# Design review: a nanobody against an ArsR family transcriptional regulator

Target, an ArsR family transcriptional regulator: MLQTGDQTLPDDMRKAAQAAADVLRGLANDDRLLLMCQLTRGEACVAQLEERLGIHQPTLSQQLGVMRRLNLVATRREGKQIFYRIEDERVLSLLNTLYTLYCPQAEDE

Starting nanobody, numbered sequentially rather than by an antibody scheme: QLQLVESGGGLVQAGGSMRLSCAASRNFSDDIAGWHRQAPGKQRELVAKIFLTSTDYADSVKGRFTISRDNTKNTVYLQMNSLKVEDTAVYYCAAIFRLLELTYWGQGTQVTVSS

Folding the sequences together gives this model.
């Protein structure tokens, strides 16, 4: 949508586009999508994610790093372990939409 | 938590029309929304569902019922035309958040079609 005059885009539109692009960049990877889907079920540490998904080092740490830098996940420390979680409801909604569009329904008759 | 409240049910003559509404307590635009029905002594069955712009209907209601959604009002509708006695049932609104395998149900609204 263009404003009357077409001199500049509103600052809020530019910021929204950047935020959305960051999320899309973070999700544009098979392993990161699987990691994010696992995290929708609750927080998890690195060992749990490796066990559940079979994504091994160094790939696992690299992907978790990308997810953290792009603000797809938040972290907390418990002793020597770092737990990852999804805090942004917009990310959860987007993941649910992708899952609904692309994953076959088990109950689809 | 998502709460769903159905309204619009009641008594209607065969051949008549009725519109059901399902109001949600929050935005549910990324859920599959739908209507199910349960006649006495029968299993609950899917009537219609909507996700984004895609709709799907049970064969028994195709061409007679229309599901629609107004996301600005967090509401899903079922327009029921050419009603038959066999459409008599309790109609339930449902919302499905597929990723987490969560299904939310309303309390139901009775639709009775008299001959």
């Amino acid at each position: 949508m263009l404003q009357t005059g077409d001199q500049t885009l509103p600052d809020d539109m530019r910021k929204a586009a950047q935020a959305a692009a960051d999320v899309l960049r973070g999700l544009a990877n098979d392993d990161r999508l699987l990691l994010m889907c696992q995290l929708t079920r609750g927080e998890a540490c690195v060992a749990q994610l490796e066990e559940r998904l079979g994504i091994h080092q160094p790939t696992l740490s690299q992907q978790l790093g990308v997810m953290r830098r792009l603000n797809l996940v938040a972290t907390r420390r418990e002793g020597k372990q770092i737990f990852y979680r999804i805090e942004d409801e917009r990310v959860l909604s987007l993941l649910n939409t992708l899952y609904t569009l692309y994953c076959p329904q088990a109950e689809d008759e | 938590q998502l709460q769903l409240v159905e309204s619009g049910g009641g008594l209607v003559q065969a051949g008549g029309s009725m519109r059901l509404s399902c109001a949600a307590s929050r935005n549910f635009s990324d859920d599959i929304a739908g209507w199910h029905r349960q006649a006495p002594g029968k299993q609950r069955e899917l009537v219609a569902k909507i996700f984004l712009t895609s709709t799907d209907y049970a064969d028994s209601v195709k061409g007679r019922f229309t599901i629609s959604r107004d996301n600005t009002k967090n509401t899903v509708y079922l327009q029921m035309n050419s009603l038959k006695v066999e459409d008599t049932a309790v109609y339930y609104c449902a919302a499905i958040f597929r990723l987490l395998e969560l299904t939310y149900w309303g309390q139901g609204t009775q639709v009775t079609v008299s001959s």

All structures and binding outcomes described here were predicted by computation, and none was measured.

## Round 1: Leu100→Tyr

The Leu100→Tyr replacement in the binder's CDR3 severely compromised predicted affinity relative to the starting design, the initial baseline. Leucine had rested against target Thr40, whereas the tyrosine variant could not be placed reliably on the target. A larger, more rigid ring may have been too much for that space, and leucine was retained.

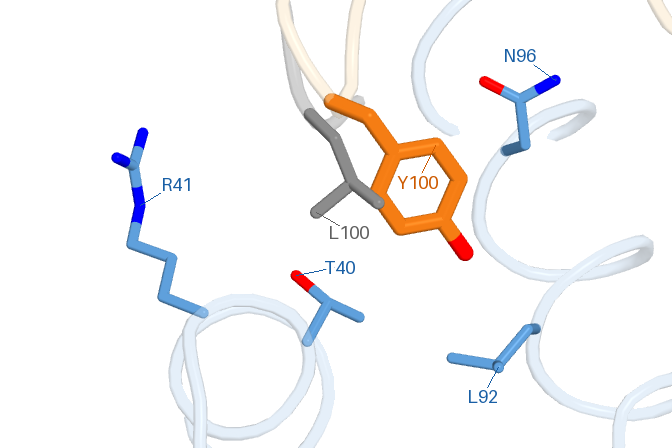
Leu100→Tyr, with the old side chain in gray, the new one in orange, and target Thr40, Arg41, Leu92 and Asn96 in blue. The close-ups each come from a single predicted structure, whose polar contacts are dashed; the text goes by what most predictions agree on, which may be fewer bonds.

## Round 2: Lys49→Asn

The Lys49→Asn variant was set against the baseline, and its predicted binding was inferior. Lys49, in CDR2, had no consistent partner on the target, yet the binding geometry became uncertain with the shorter, neutral asparagine. Direct contacts did not explain the loss, and the replacement was dropped.

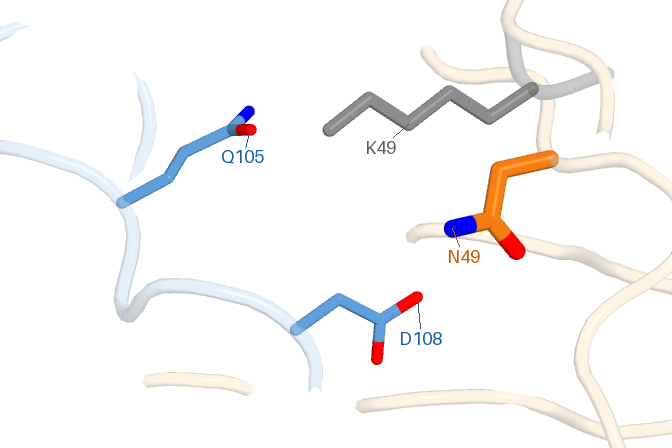
Lys49→Asn, shown with target Gln105 and Asp108.

## Round 3: Leu52→Trp

Under Leu52→Trp, the modelled interface became much weaker. This CDR2 leucine had made a hydrophobic contact with target Leu101, and with tryptophan no dependable complex emerged. Tryptophan is also hydrophobic, so the bulk and shape of its indole ring were the likelier problem. Leu52 stayed.

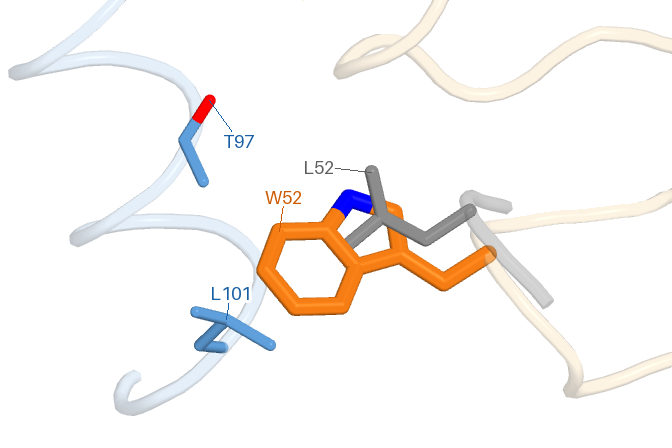
Leu52→Trp, shown with target Thr97 and Leu101.

## Round 4: Arg98→Tyr

Taken alone, Arg98→Tyr was expected to leave the nanobody far less tightly bound than the baseline. Arg98, in CDR3, had lain against target Tyr99 and Gln105 and hydrogen-bonded to the backbone of target Cys103 and Pro104, while its own backbone bonded to target Asn96. The variant had no well-defined placement and was discarded. Tyrosine probably could not reproduce the flexible reach and hydrogen-bond donors that arginine offered this target loop.

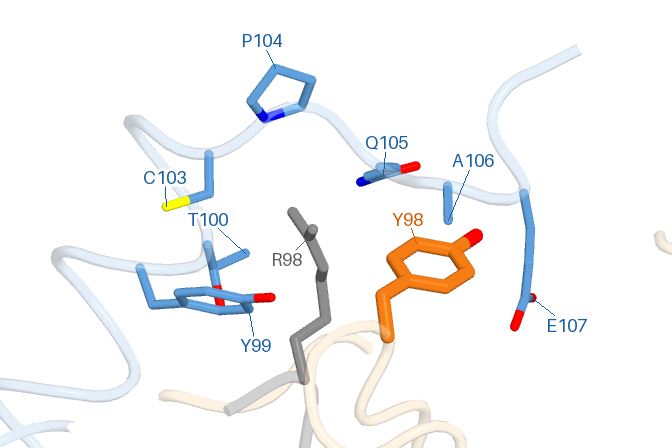
Arg98→Tyr laid onto the earlier design's pose, with target residues including Tyr99, Cys103, Pro104 and Gln105.

## Round 5: Phe51→Leu

The Phe51→Leu replacement sharply reduced predicted affinity. The CDR2 phenylalanine had covered Thr97, Thr100 and Leu101 on a target helix, and with leucine the arrangement of the complex was unresolved. A smaller aliphatic side chain presumably could not span adjacent helical turns as the broad ring had. The baseline was unchanged.

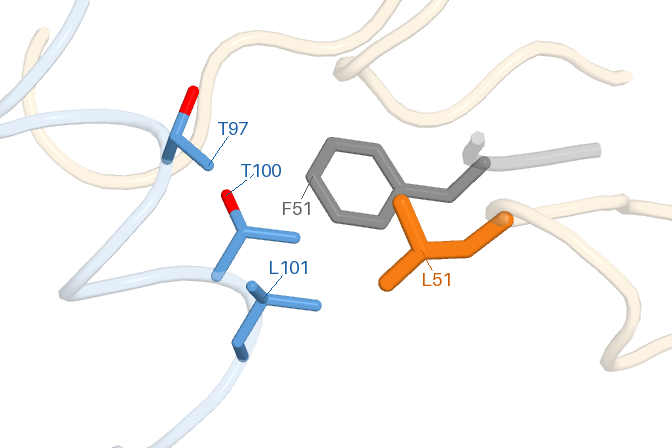
Phe51→Leu, shown with target Thr97, Thr100 and Leu101.

## Round 6: Phe97→Tyr

Compared with the baseline, the Phe97→Tyr variant showed poorer computed binding and was set aside. Phe97, in CDR3, had sat against target Leu92 and Asn96, but the variant gave no trustworthy bound structure. Tyrosine adds only a hydroxyl, which suggested that the site had little room for that group or no partner to repay its loss of water.

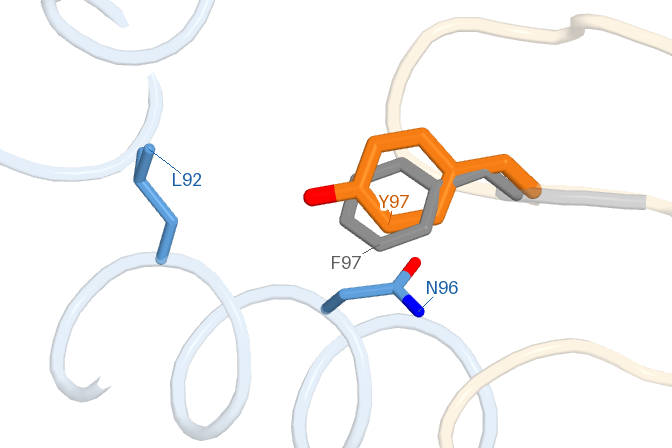
Phe97→Tyr, shown with target Leu92 and Asn96.

## Round 7: Phe97→Leu

With Phe97→Leu, the predicted interface became far weaker. The ring that had met target Leu92 and Asn96 was gone, and the nanobody's position was again uncertain. Together with the tyrosine result, this implied a preference for a side chain that was both aromatic and nonpolar. Phe97 was kept.

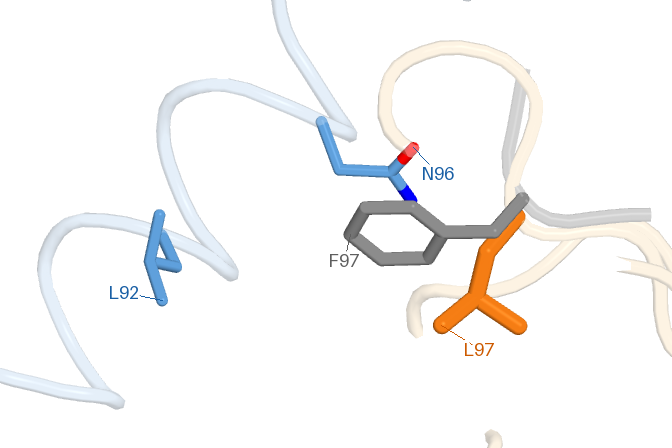
Phe97→Leu, shown with target Leu92 and Asn96.

## Round 8: Arg98→Gly

On its own, Arg98→Gly was predicted to loosen binding greatly. Glycine could in principle preserve the backbone hydrogen bond to target Asn96, but it had no side chain to offer target Tyr99 or the loop beyond. No reliable complex was obtained, perhaps also because glycine made CDR3 more flexible. The replacement was not adopted.

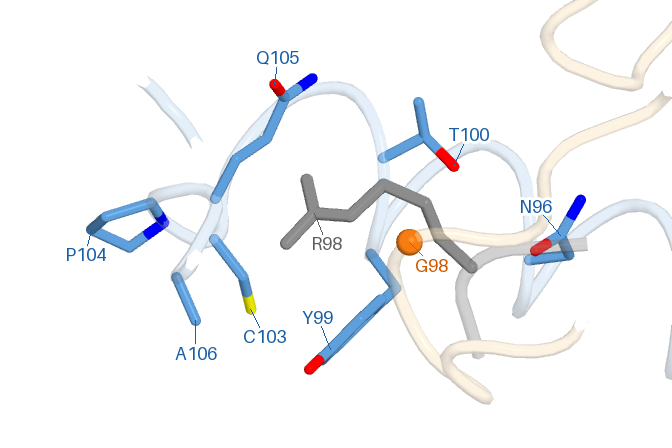
Arg98→Gly laid onto the earlier design's pose, with target residues including Asn96, Tyr99, Cys103 and Gln105.

## Round 9: Arg98→Thr

The Arg98→Thr replacement heavily compromised computed affinity. Threonine can form hydrogen bonds, but it was probably too short to reach the backbone of target Cys103 and Pro104, and the variant had no clear binding mode. Aromatic, minimal and small polar residues had all fared badly here, pointing to a need for arginine's length and guanidinium group. Arg98 remained.

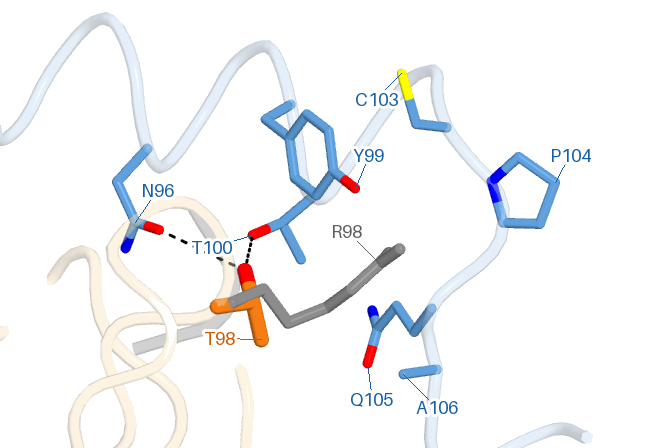
Arg98→Thr, with target residues including Asn96, Tyr99, Cys103 and Pro104.

## Round 10: Phe51→Ile

Set against the baseline, the Phe51→Ile variant was far inferior in predicted binding. The ring's contacts with target Thr97, Thr100 and Leu101 gave way to a complex too uncertain to interpret. As with leucine, hydrophobic character seemed insufficient without the wide aromatic face. The starting design remained the baseline.

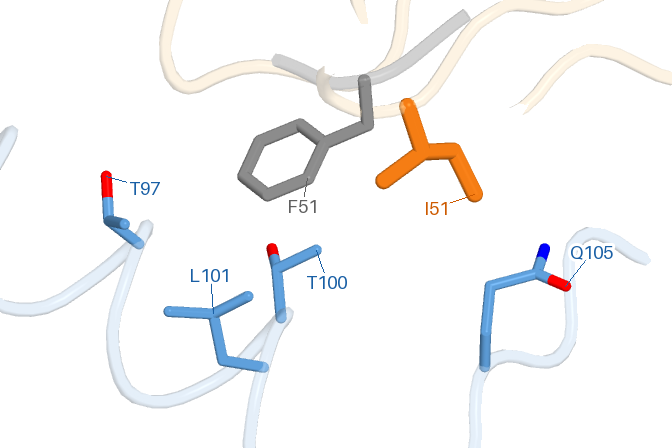
Phe51→Ile, shown with target Thr97, Thr100, Leu101 and Gln105.

## Round 11: Leu99→Ile

Under Leu99→Ile, the modelled interface became stronger. At this CDR3 position, both isomers nestled against target Thr40, Leu95, Asn96 and Tyr99 and bonded through their backbone to Asn96, so the contacts alone did not explain the gain. Isoleucine branches closer to the backbone, which may have improved the fit or steadied the loop. Ile99 was carried forward into the new baseline.

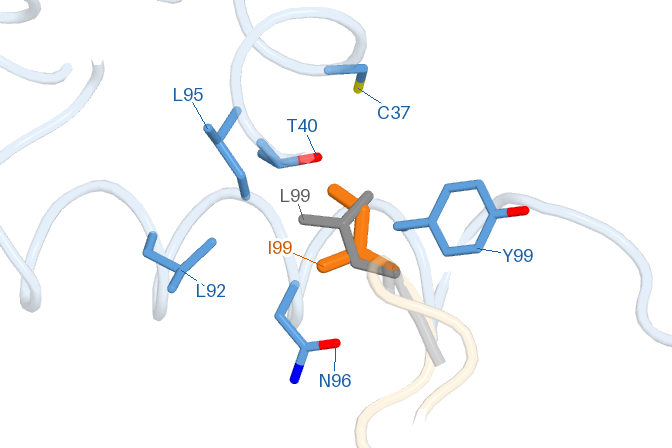
Leu99→Ile, shown with target Cys37, Thr40, Leu92, Leu95, Asn96 and Tyr99.

## Round 12: Ile99→Tyr

Taken alone, Ile99→Tyr was expected to make binding much looser than in the new baseline. Isoleucine had fitted among target Thr40, Leu95, Asn96 and Tyr99, whereas the variant found no convincing position. The space between these helical residues was probably too confined for a phenol ring. Ile99 was retained.

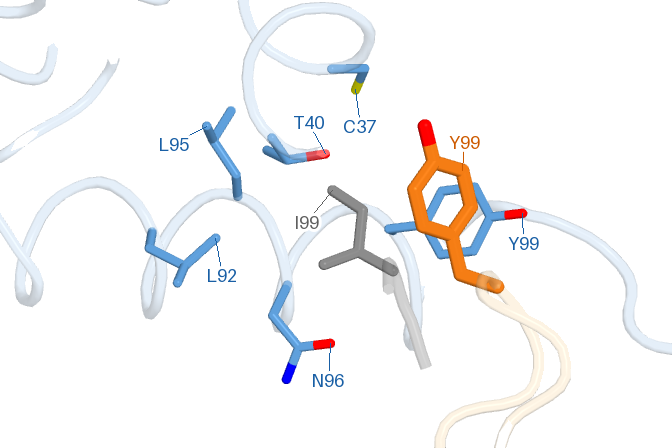
Ile99→Tyr laid onto the earlier design's pose, with target residues including Thr40, Leu95, Asn96 and Tyr99.

## Round 13: Asp30→Leu

The Asp30→Leu replacement in CDR1 greatly lowered predicted affinity. The backbone hydrogen bond to target Asn96 survived, but the hydrogen bond to target Ser93 disappeared. A carboxylate can accept a bond from a serine hydroxyl and a leucine side chain cannot, so the loss of this polar pairing was the likely cause. Asp30 stayed.

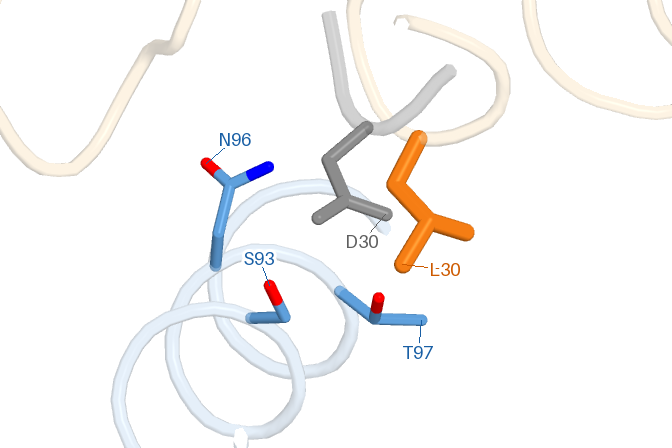
Asp30→Leu, shown with target Ser93, Asn96 and Thr97.

## Round 14: Ile99→Ser

The Ile99→Ser variant was compared with the baseline, and its computed binding was much poorer. No dependable arrangement replaced isoleucine's packing against target Thr40, Leu95, Asn96 and Tyr99. Small, polar serine probably underfilled a site that tyrosine had seemed to overfill. The baseline kept isoleucine.

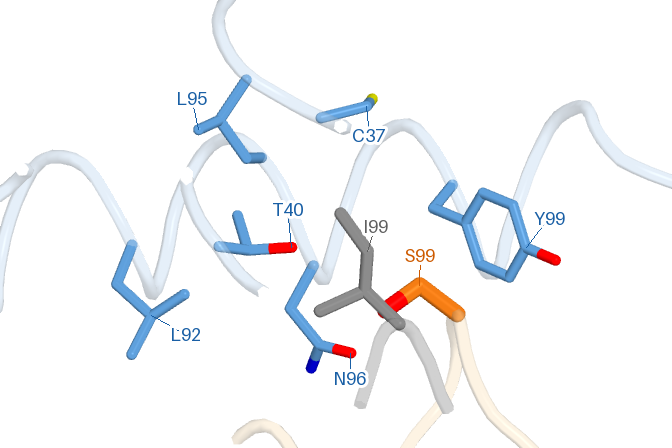
Ile99→Ser laid onto the earlier design's pose, with target residues including Thr40, Leu95, Asn96 and Tyr99.

## Round 15: Asp31→Tyr

With Asp31→Tyr, the predicted interface grew stronger. Neither residue at this CDR1 position touched the target consistently. Elsewhere, binder Leu52 regained the contact with target Leu101 that it had made in the starting design. The benefit therefore appeared indirect, perhaps arising from a change in CDR1 shape or local charge that helped seat CDR2. Tyr31 joined Ile99 in the baseline.

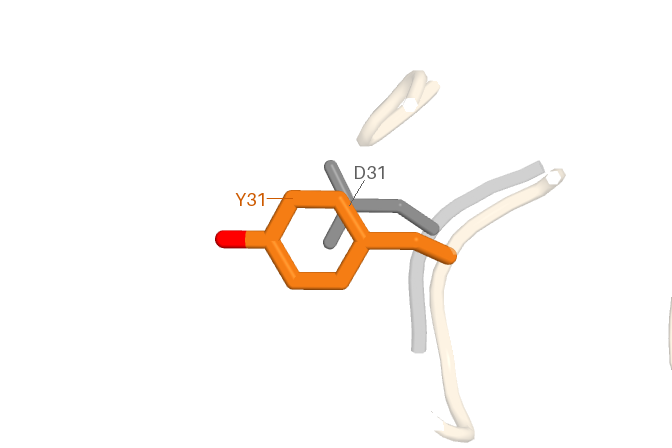
Asp31→Tyr, with no target residue near enough to be drawn.

## Round 16: Ile99→Leu

By itself, the reversion Ile99→Leu was predicted to make the nanobody bind less tightly. In the baseline containing Tyr31, isoleucine also reached target Cys37. Leucine lost that contact while preserving the others, and binder Asp30 gained packing against target Ser93 and a hydrogen bond to target Asn96, evidently without making up the difference. Isoleucine had now been favored both with and without Tyr31, and it was kept.

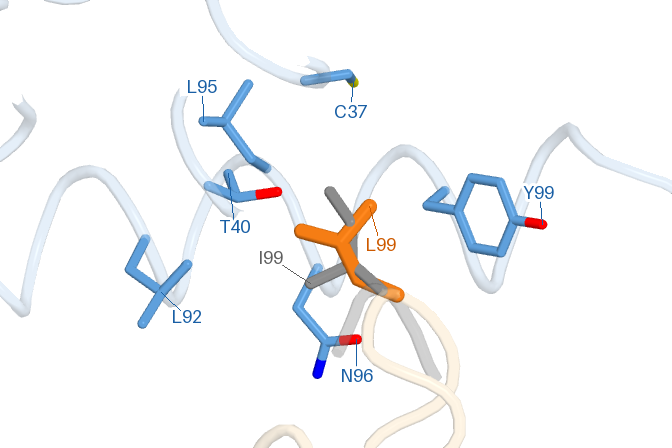
Ile99→Leu, shown with target Cys37, Thr40, Leu92, Leu95, Asn96 and Tyr99.

## Round 17: Phe51→Leu

The Phe51→Leu replacement, repeated on the updated baseline, compromised predicted affinity, though less severely than in round 5. This time the complex could be interpreted: leucine still touched target Thr100 but no longer reached Thr97 or Leu101. That supported the idea that the ring bridged neighboring turns of the helix. Binder Asp30 again picked up contacts with target Ser93 and Asn96 without offsetting the loss, and Phe51 remained.

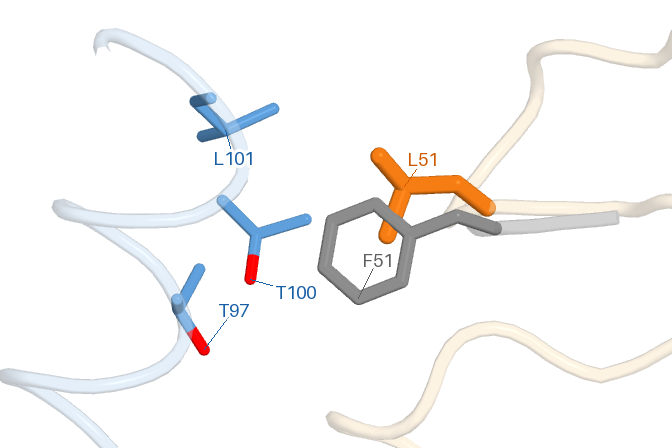
Phe51→Leu, shown with target Thr97, Thr100 and Leu101.

## Round 18: Glu101→Arg

The Glu101→Arg variant was set against the baseline, and its predicted binding was about the same. The CDR3 glutamate had formed a salt bridge with target Arg41, and arginine instead put a positive charge beside that residue. Meanwhile, binder Arg98 gained packing and a salt bridge with target Asp108, which may have balanced the repulsion. With no net gain, Glu101 was retained.

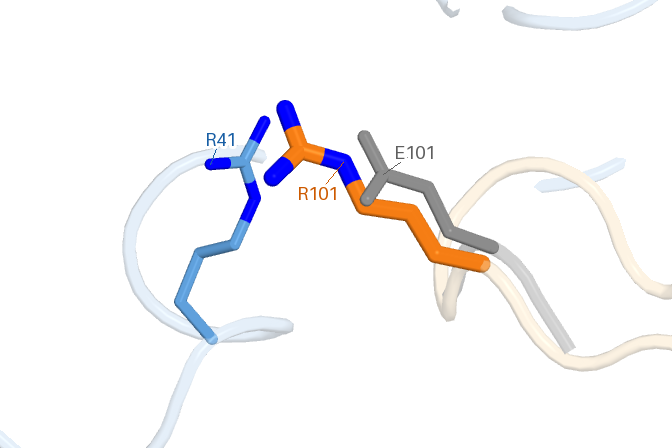
Glu101→Arg, shown with target Arg41.

## The final design

The best design carried Asp31→Tyr/Leu99→Ile. Its predicted binding was far better than that of the starting nanobody, although its interface was modelled with only moderate confidence.

Final sequence: QLQLVESGGGLVQAGGSMRLSCAASRNFSDYIAGWHRQAPGKQRELVAKIFLTSTDYADSVKGRFTISRDNTKNTVYLQMNSLKVEDTAVYYCAAIFRILELTYWGQGTQVTVSS

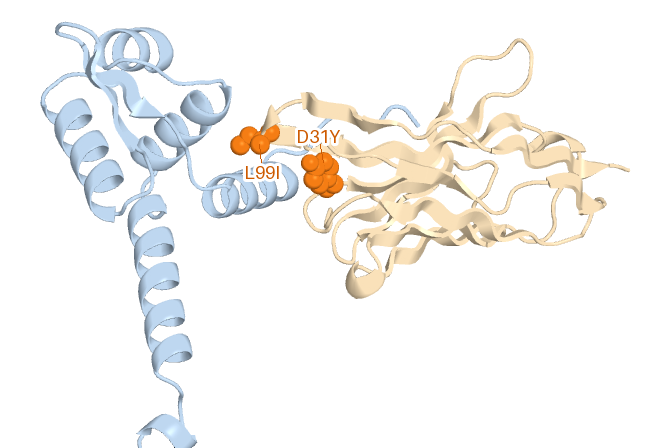
The whole final complex, with the target in pale blue, the binder in pale orange and the side chains from Asp31→Tyr/Leu99→Ile as orange spheres.

## What this target wants from a binder

The predictions favored a binder that fitted closely along the target helix from Leu92 to Leu101, with the backbone of binder positions 30, 98 and 99 hydrogen-bonded to target Asn96. In CDR3, they preferred a nonpolar aromatic ring at 97, arginine at 98 to reach the target loop around Cys103, and a medium-sized branched hydrophobic residue at 99, where isoleucine did best. Leucine suited binder position 100, against target Thr40.

In the other loops, the models favored Asp30 as a hydrogen-bond partner for target Ser93, Phe51 across target Thr97, Thr100 and Leu101, and Leu52 beside target Leu101. Tyrosine was preferred to aspartate at binder position 31 despite making no lasting contact. Binder Ile32 touched target Thr100 but was never varied, and binder position 101 tolerated a charge reversal.

The predictions argued against large rings at binder positions 52, 99 and 100, serine at 99, aliphatic substitutes for Phe51 or Phe97, and a hydroxyl on the ring at 97. They also disfavored leucine at 30, every replacement tried for Arg98, and asparagine in place of Lys49, even though that lysine had no regular partner on the target.